Substitutions in a minibinder against a DUF3617 family protein

Methionine was the signature residue of the site studied on this DUF3617 family protein, recurring along its strands to form a flexible, hydrophobic surface with polar and charged residues around the edge. All structures and binding effects described here were computed, and however plausible, they remain unmeasured predictions.

Target sequence (possibly one domain of the protein): MHVSSILRRFGLGAFALWTTMALAQSGSGNMMTMTVTMKMQVSGAGDLPARTTTQEVCASTDHDMRAMLQHQQKCVVSDYRQLGSVISYHLVCGGNPPTMTGYARFELLPNDDIRGSVHANSNMGGQSVVMDMAYAGRRTGSCDYGASRQRR

Starting binder, 90 residues: EEEEEFKKKLREVVFIQIQFLKQFFDDDPELNPELDDIENEDKNGNTTEVGRQLLRLMKILAKELEFSFKSDIFVFFDENIKEFLEKLEQ

The predicted pose of the binder on its target:
């Protein structure tokens, strides 16, 4: 009688289904509509017209932005802090010496919305560039954060 | 003249966008030749053609850009270049 051997094979299949469901749930994220308004000042050209753009982003539910920020290989994050609902950090880009530096502050809102700002300064080819970005993020649903991120 | 002001603004915008592209993509072997060609065109003073080439390059890059601080900068430049080209071509 080989009933126990057959049950073990079918039981492994059931475990695979449970494992698949758990992996999908562990990758849950917040689907965000991110609106960015950017102002830029370039030496010699003055203020450029402000622009507002909107993008869809799958964000982590734990609100740890460092994983997303590490995909910016030419930029380094420093002084990352989260104090309650406020996240702040510095950004240094462009190797050594750096060509761009910035400061970011984001506020986590009660409904999983976010708002924030980034102020950055750059020297590009002898031109001074000052950037001010205002972010507004609205949660529109769920997404698979694990599948939307590449952790390499 | 007003047209000359738009040409001047476009020249500054394309120059700065080229510098940002070099900053963030200087190690991409498929994009570096495209950037070199665009930079050479800019040195020849063909600013409206440089603007058009940058818009085409950004459509290709949009498939690879994730939402990030970089993508926000490049979208800003695309919007400005489109507007300045439209004004100059009227």
């Amino acid at each position: 009688m080989h009933v126990s051997s057959i049950l073990r094979r079918f039981g492994l299949g059931a475990f695979a289904l449970w494992t698949t469901m758990a992996l999908a749930q562990s990758g849950s994220g917040n689907m965000m509509t991110m609106t960015v308004t950017m102002k830029m000042q370039v030496s010699g050209a003055g203020d450029l017209p402000a622009r507002t753009t909107t993008q869809e982003v799958c964000a982590s539910t734990d609100h740890d932005m460092r994983a997303m920020l590490q995909h910016q290989q030419k930029c380094v994050v420093s002084d990352y802090r989260q104090l309650g609902s406020v996240i702040s950090y510095h950004l240094v880009c462009g190797g050594n010496p750096p060509t761009m530096t910035g400061y970011a502050r984001f506020e986590l809102l009660p409904n999983d919305d976010i708002r924030g700002s980034v102020h950055a300064n750059s020297n590009m080819g002898g031109q001074s560039v000052v950037m001010d970005m205002a972010y507004a993020g609205r949660r529109t649903g769920s997404c698979d954060y694990g599948a939307s991120r590449q952790r390499r | 003249e007003e047209e000359e002001e738009f040409k001047k603004k476009l020249r500054e915008v394309v120059f700065i966008q080229i510098q940002f592209l070099k900053q963030f993509f200087d190690d991409d072997p498929e994009l570096n030749p495209e950037l070199d060609d665009i930079e050479n065109e800019d040195k020849n003073g063909n600013t409206t053609e440089v603007g058009r080439q940058l818009l085409r390059l950004m459509k290709i890059l949009a498939k690879e850009l994730e939402f990030s601080f970089k993508s926000d900068i490049f979208v800003f430049f695309d919007e400005n270049i489109k507007e300045f080209l439209e004004k100059l071509e009227q």

The binder met the target mainly through its first helix, its fourth helix and the loop leading into the fourth. Each mutant was made from, and compared with, the best design so far, called the parent.

(1) The mutant carrying F69L, D72N and F77L was a better predicted binder than the starting design. In the fourth helix, Leu69 kept the phenylalanine's contacts with target Leu91, Met100 and Met133 but lost Val118, and Leu77 still lay against target Met40. Asn72, like the aspartate, touched target Val36 and hydrogen-bonded to Tyr135. The contacts did not explain the gain, although a neutral amide may be cheaper to bury there than a carboxylate. This mutant became the parent.

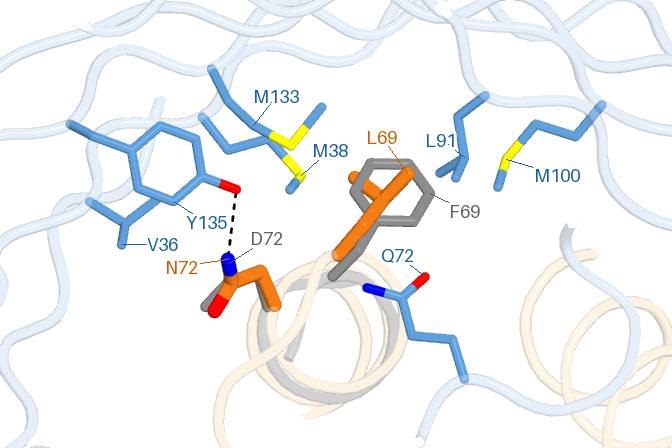
F69L and D72N near target Val36, Leu91, Met100, Met133 and Tyr135, with old side chains gray, new ones orange and target residues blue. Here and below, any dashes link polar atoms that lie close in one sampled model; the description keeps to bonds found in a majority of the models.

(2) With F15Y, F20L and Q23R, predicted affinity decreased. In the first helix, Tyr15 still rested on target Gln127, while Arg23 kept a hydrogen bond to target Thr99 and added others to the backbone of Gly94 and Pro97. Leu20 retained target Met124 but no longer reached Met131. The new polar bonds may not have made up for the lost aromatic packing.

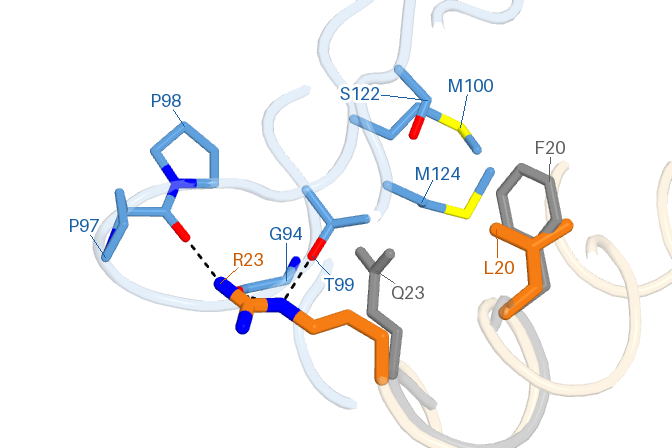
Q23R and F20L near target Gly94, Pro97, Thr99 and Met124.

(3) The D26Y and F67K mutant scored far below the parent. Both positions lay in binder loops. Tyr26 touched target Lys74 but could not form the aspartate's salt bridge. Phe67 had covered target Met34, Val36, Gln55, Val57 and Tyr135, whereas Lys67 left this patch for Gln72 and Arg152. A charged side chain was probably a poor replacement on so hydrophobic a surface, though the lost salt bridge may also have counted.

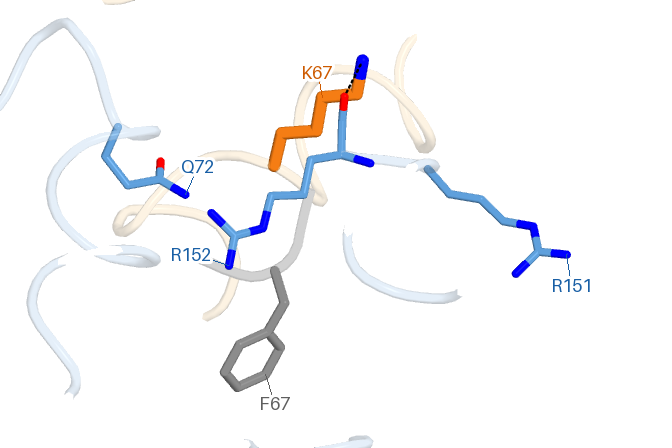
F67K near target Gln72, Arg151 and Arg152, with the old binder laid onto the new pose.

(4) Combining E12K, E66M and F76L gave a poorer predicted binder. Lys12 stayed on target Ala45 and also contacted Gly44 and Gln127. Met66 gave up the glutamate's salt bridge to target Arg149 and only grazed the surface. In the fourth helix, Leu76 kept target Met38 and Arg51 but lost Met40 and Leu48, suggesting that it was too small to span the area the ring had covered.

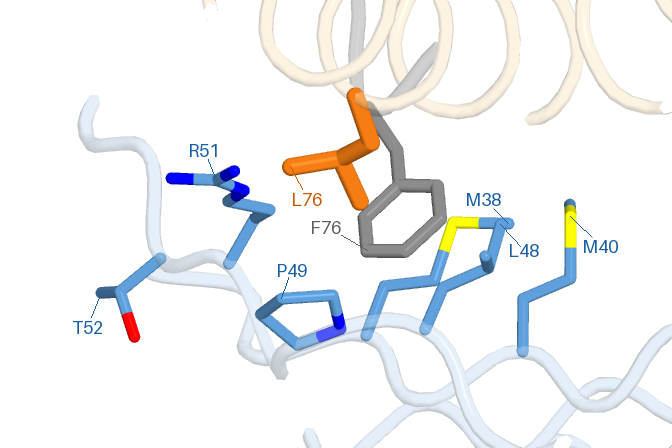
F76L near target Met38, Met40, Leu48 and Arg51.

(5) Predicted affinity decreased with F15V and F20I. Val15 lost the ring's contact with target Gln127 and merely brushed Gly125. Ile20, like leucine before it, held target Met124 but not Met131, and binder Gln23 also came off Met124. Both aliphatic replacements thus hinted that position 20 needed the reach of a ring, which can also interact favorably with methionine sulfur.

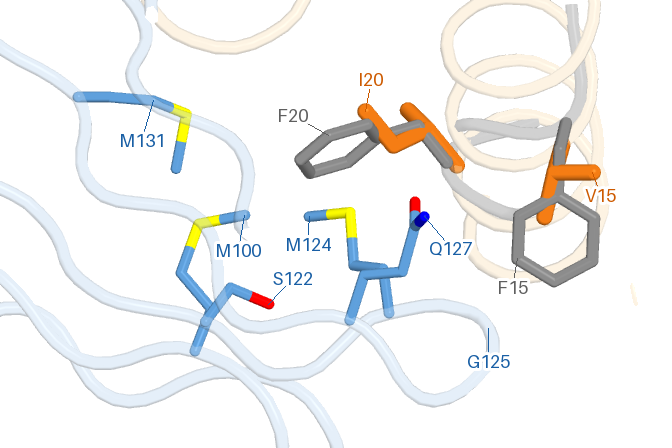
F20I and F15V near target Met124, Gly125, Gln127 and Met131.

(6) F25L together with N72W made a much poorer predicted binder. Phe25, in the first helix, had hardly met the target, and Leu25 formed a backbone hydrogen bond to target Arg9. Trp72 spread over target Met34, Val36, Gln55 and Tyr135 but lacked the asparagine's hydrogen bond to Tyr135. Binder Phe67 meanwhile lost Met34 and Val36, so the indole may have crowded it off part of its patch.

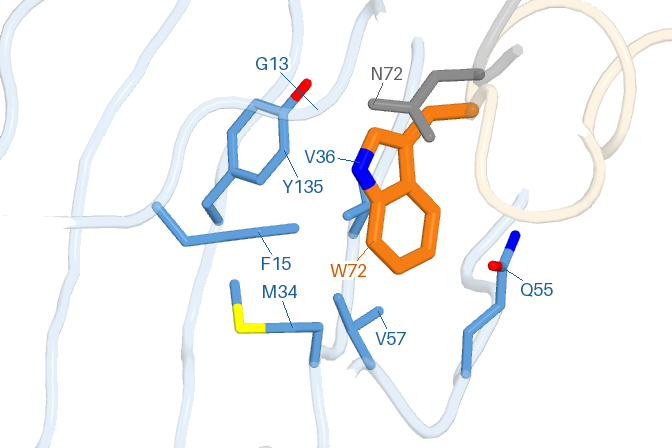
N72W near target Met34, Val36, Gln55 and Tyr135.

(7) The mutant with F25I, F67H and F76W scored far below the parent. It could not be placed reliably on the target, so its contacts were unknown. Histidine would put a more polar ring on the patch around target Val36 and Val57, and tryptophan might fit poorly among target Met38, Met40, Leu48 and Arg51. The individual effects could not be separated.

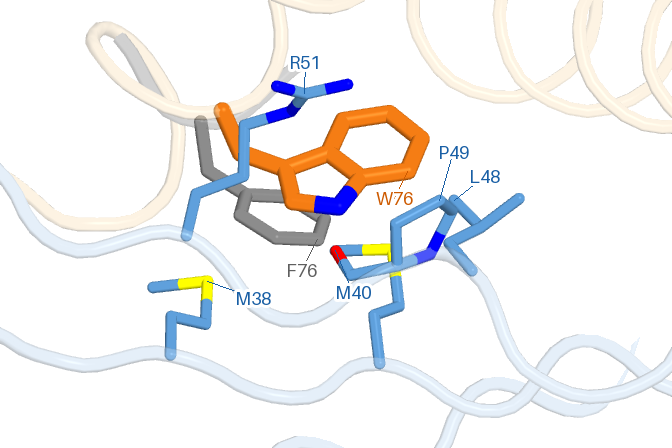
F76W near target Met38, Met40, Leu48 and Arg51, with the mutant laid onto the parent's pose.

(8) Predicted affinity decreased sharply with L69T, I73A and E83A, and the binding mode became uncertain. In the parent, Leu69 and Ile73 had together covered target Leu91, Met100, Met131 and Met133, while Glu83 formed a salt bridge with target Arg51. The shorter side chains presumably left that hydrophobic surface underfilled, and alanine could not pair with the arginine.

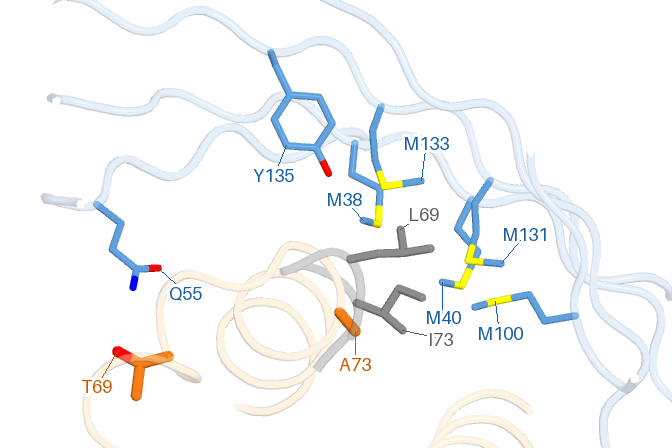
L69T and I73A near target Met100, Met131 and Met133, with the mutant laid onto the parent's pose.

(9) Pairing F25W with S68R produced a much poorer predicted binder. Trp25 only skimmed target Lys74, and Arg68 made no lasting contact where the serine had touched target Gln72. The adjacent binder Phe67 lost target Met34, Val36 and Gln55, suggesting that one or both substitutions had disturbed the seating of its loop.

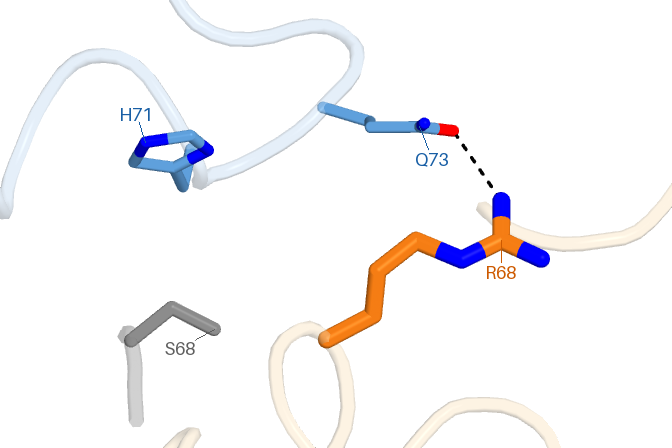
S68R near target His71 and Gln73, with the old binder laid onto the new pose.

(10) The F76I, L77Y and E79K mutant scored far below the parent, and no dependable model of its complex emerged. Isoleucine removed the ring that had spanned target Met38, Met40, Leu48 and Arg51, and tyrosine added bulk and a hydroxyl where leucine had met target Met40. Lysine replaced a glutamate at the fringe of target Arg51, possibly causing repulsion.

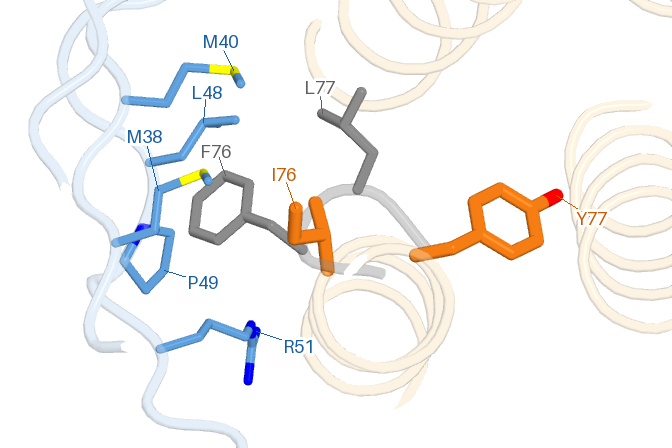
F76I and L77Y near target Met38, Met40, Leu48 and Arg51, with the mutant laid onto the parent's pose.

(11) With F15L, F20L and E66L, predicted affinity decreased steeply. The position of this mutant on the target was unresolved. It lacked the rings that had lain on target Gln127, Met124 and Met131, as well as the carboxylate that had paired with target Arg149. Similar losses had accompanied the declines in mutants 4 and 5, and they may have added up here.

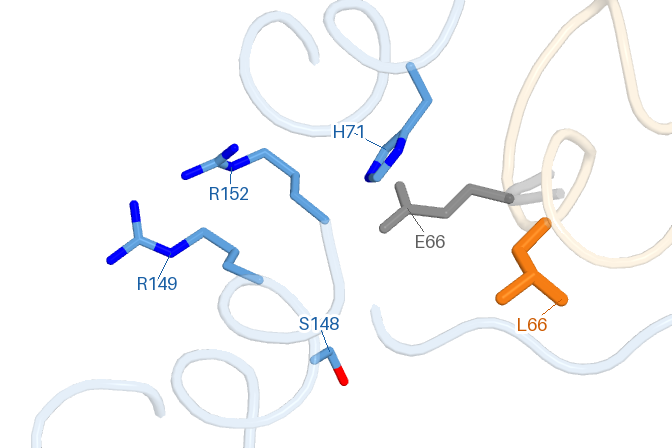
E66L near target His71, Ser148, Arg149 and Arg152.

(12) The I16V and N80S mutant scored above the parent. Val16, in the first helix, kept the isoleucine's contacts with target Val42 and Gln127 and recovered one with Val129. Ser80, in the fourth helix, hydrogen-bonded to target Arg51, which the parent's asparagine had only leaned against. Binder Glu12 gained target Gly44 and binder Glu79 regained Arg51, although binder Asn72 lost its packing against Tyr135. The smaller side chains may have let the helices settle more closely. This mutant became the parent.

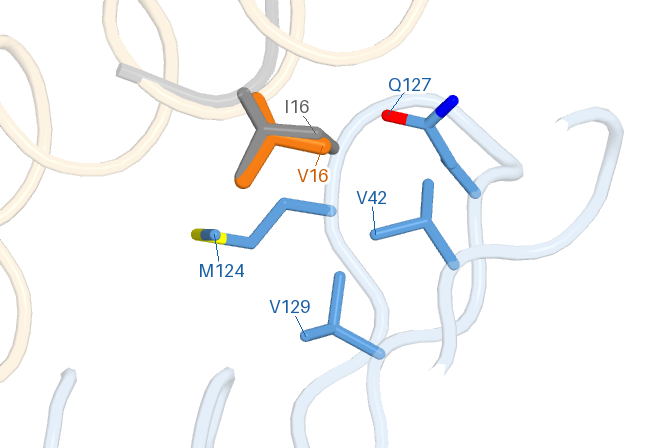
I16V near target Val42, Gln127 and Val129.

(13) E12I, Q19H and S68T together gave a much poorer predicted binder. Ile12 kept target Gly44 and Ala45 and reached Val42 but could not make the glutamate's hydrogen bond to Gln127. His19 stayed on target Met124, and Thr68 touched target Gln72. Binder Val16 lost Val42, perhaps displaced by Ile12, and binder Lys70 lost its hydrogen bond to the backbone of target Gln72. These modest changes only partly explained so large a fall.

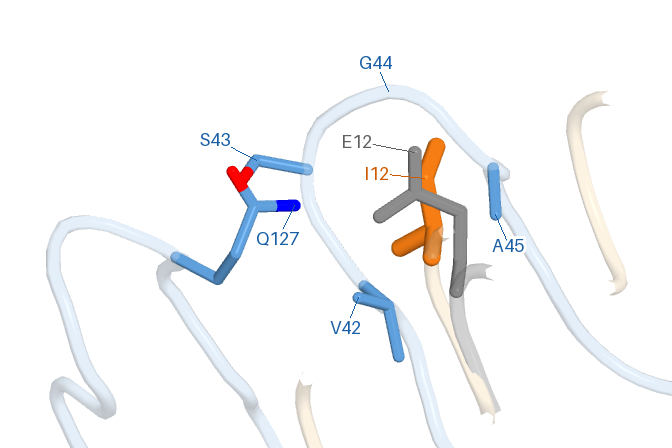
E12I near target Val42, Gly44, Ala45 and Gln127.

(14) Predicted affinity decreased greatly with F20Y, L69A and N72D, and no trustworthy binding geometry was obtained. Tyrosine added a hydroxyl to the ring that had sat among target Met100, Ser122, Met124 and Met131. Alanine probably fell short of target Met133, and aspartate restored a charge beside target Val36 and Tyr135. Any of these could have been unfavorable on a largely nonpolar surface.

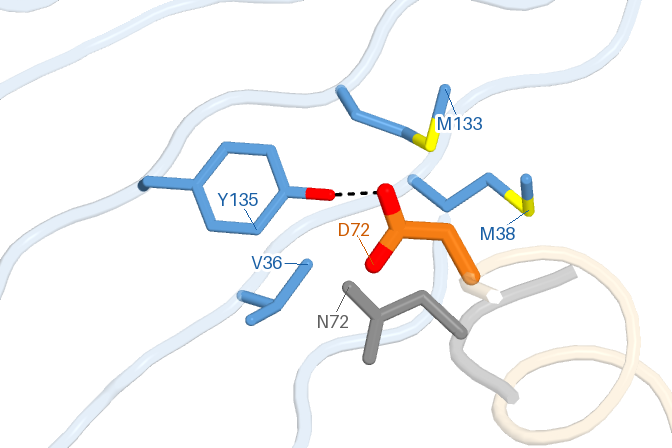
N72D near target Val36, Met38, Met133 and Tyr135.

(15) The mutant carrying L21G and S68T scored far below the parent and could not be positioned with certainty. Leu21 had made no persistent target contact, and Ser68 had only grazed target Gln73, so the contacts offered no explanation. Glycine may have destabilized the first helix, although S68T had also been present in mutant 13 and could have contributed.

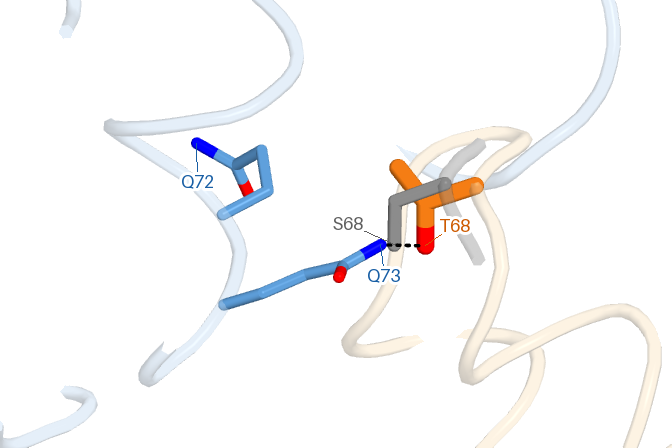
S68T near target Gln72 and Gln73.

The best design was mutant 12, which carried I16V, F69L, D72N, F77L and N80S. It was a far better predicted binder than the starting design, and its interface was modelled with confidence.

Final sequence: EEEEEFKKKLREVVFVQIQFLKQFFDDDPELNPELDDIENEDKNGNTTEVGRQLLRLMKILAKELEFSLKSNIFVFLDESIKEFLEKLEQ

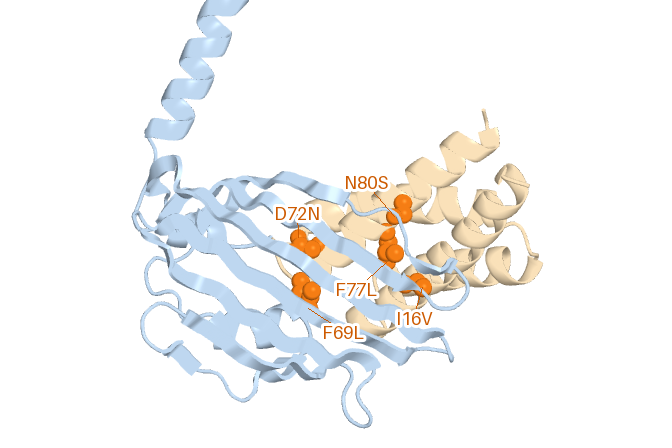
The whole final complex, with the target pale blue, the binder pale orange and the side chains that differ from the start as orange spheres.

Because substitutions always came in groups, the preferences at single positions were inferences. The predictions favored phenylalanine at three binder positions: 20, among target Met100, Met124 and Met131; 67, over target Met34, Val36, Val57 and Tyr135; and 76, across target Met38, Met40, Leu48 and Arg51. Around these rings they favored the aliphatic Val16, Leu69, Ile73 and Leu77, with Phe15 against target Gln127. The preferred polar partners were a neutral Asn72 for target Tyr135, Ser80 and Glu83 for target Arg51, Glu12 for target Gln127 and Asp26 for target Lys74, with Glu66 near the target's C-terminal arginines. They disfavored mutants that replaced the three rings, shortened positions 69 and 73 to alanine or threonine, crowded Phe67 or removed acidic side chains facing the target's basic residues. Changes at binder Leu21, Phe25 and Ser68 also accompanied large predicted losses, so having little direct contact did not mark a position as free to change.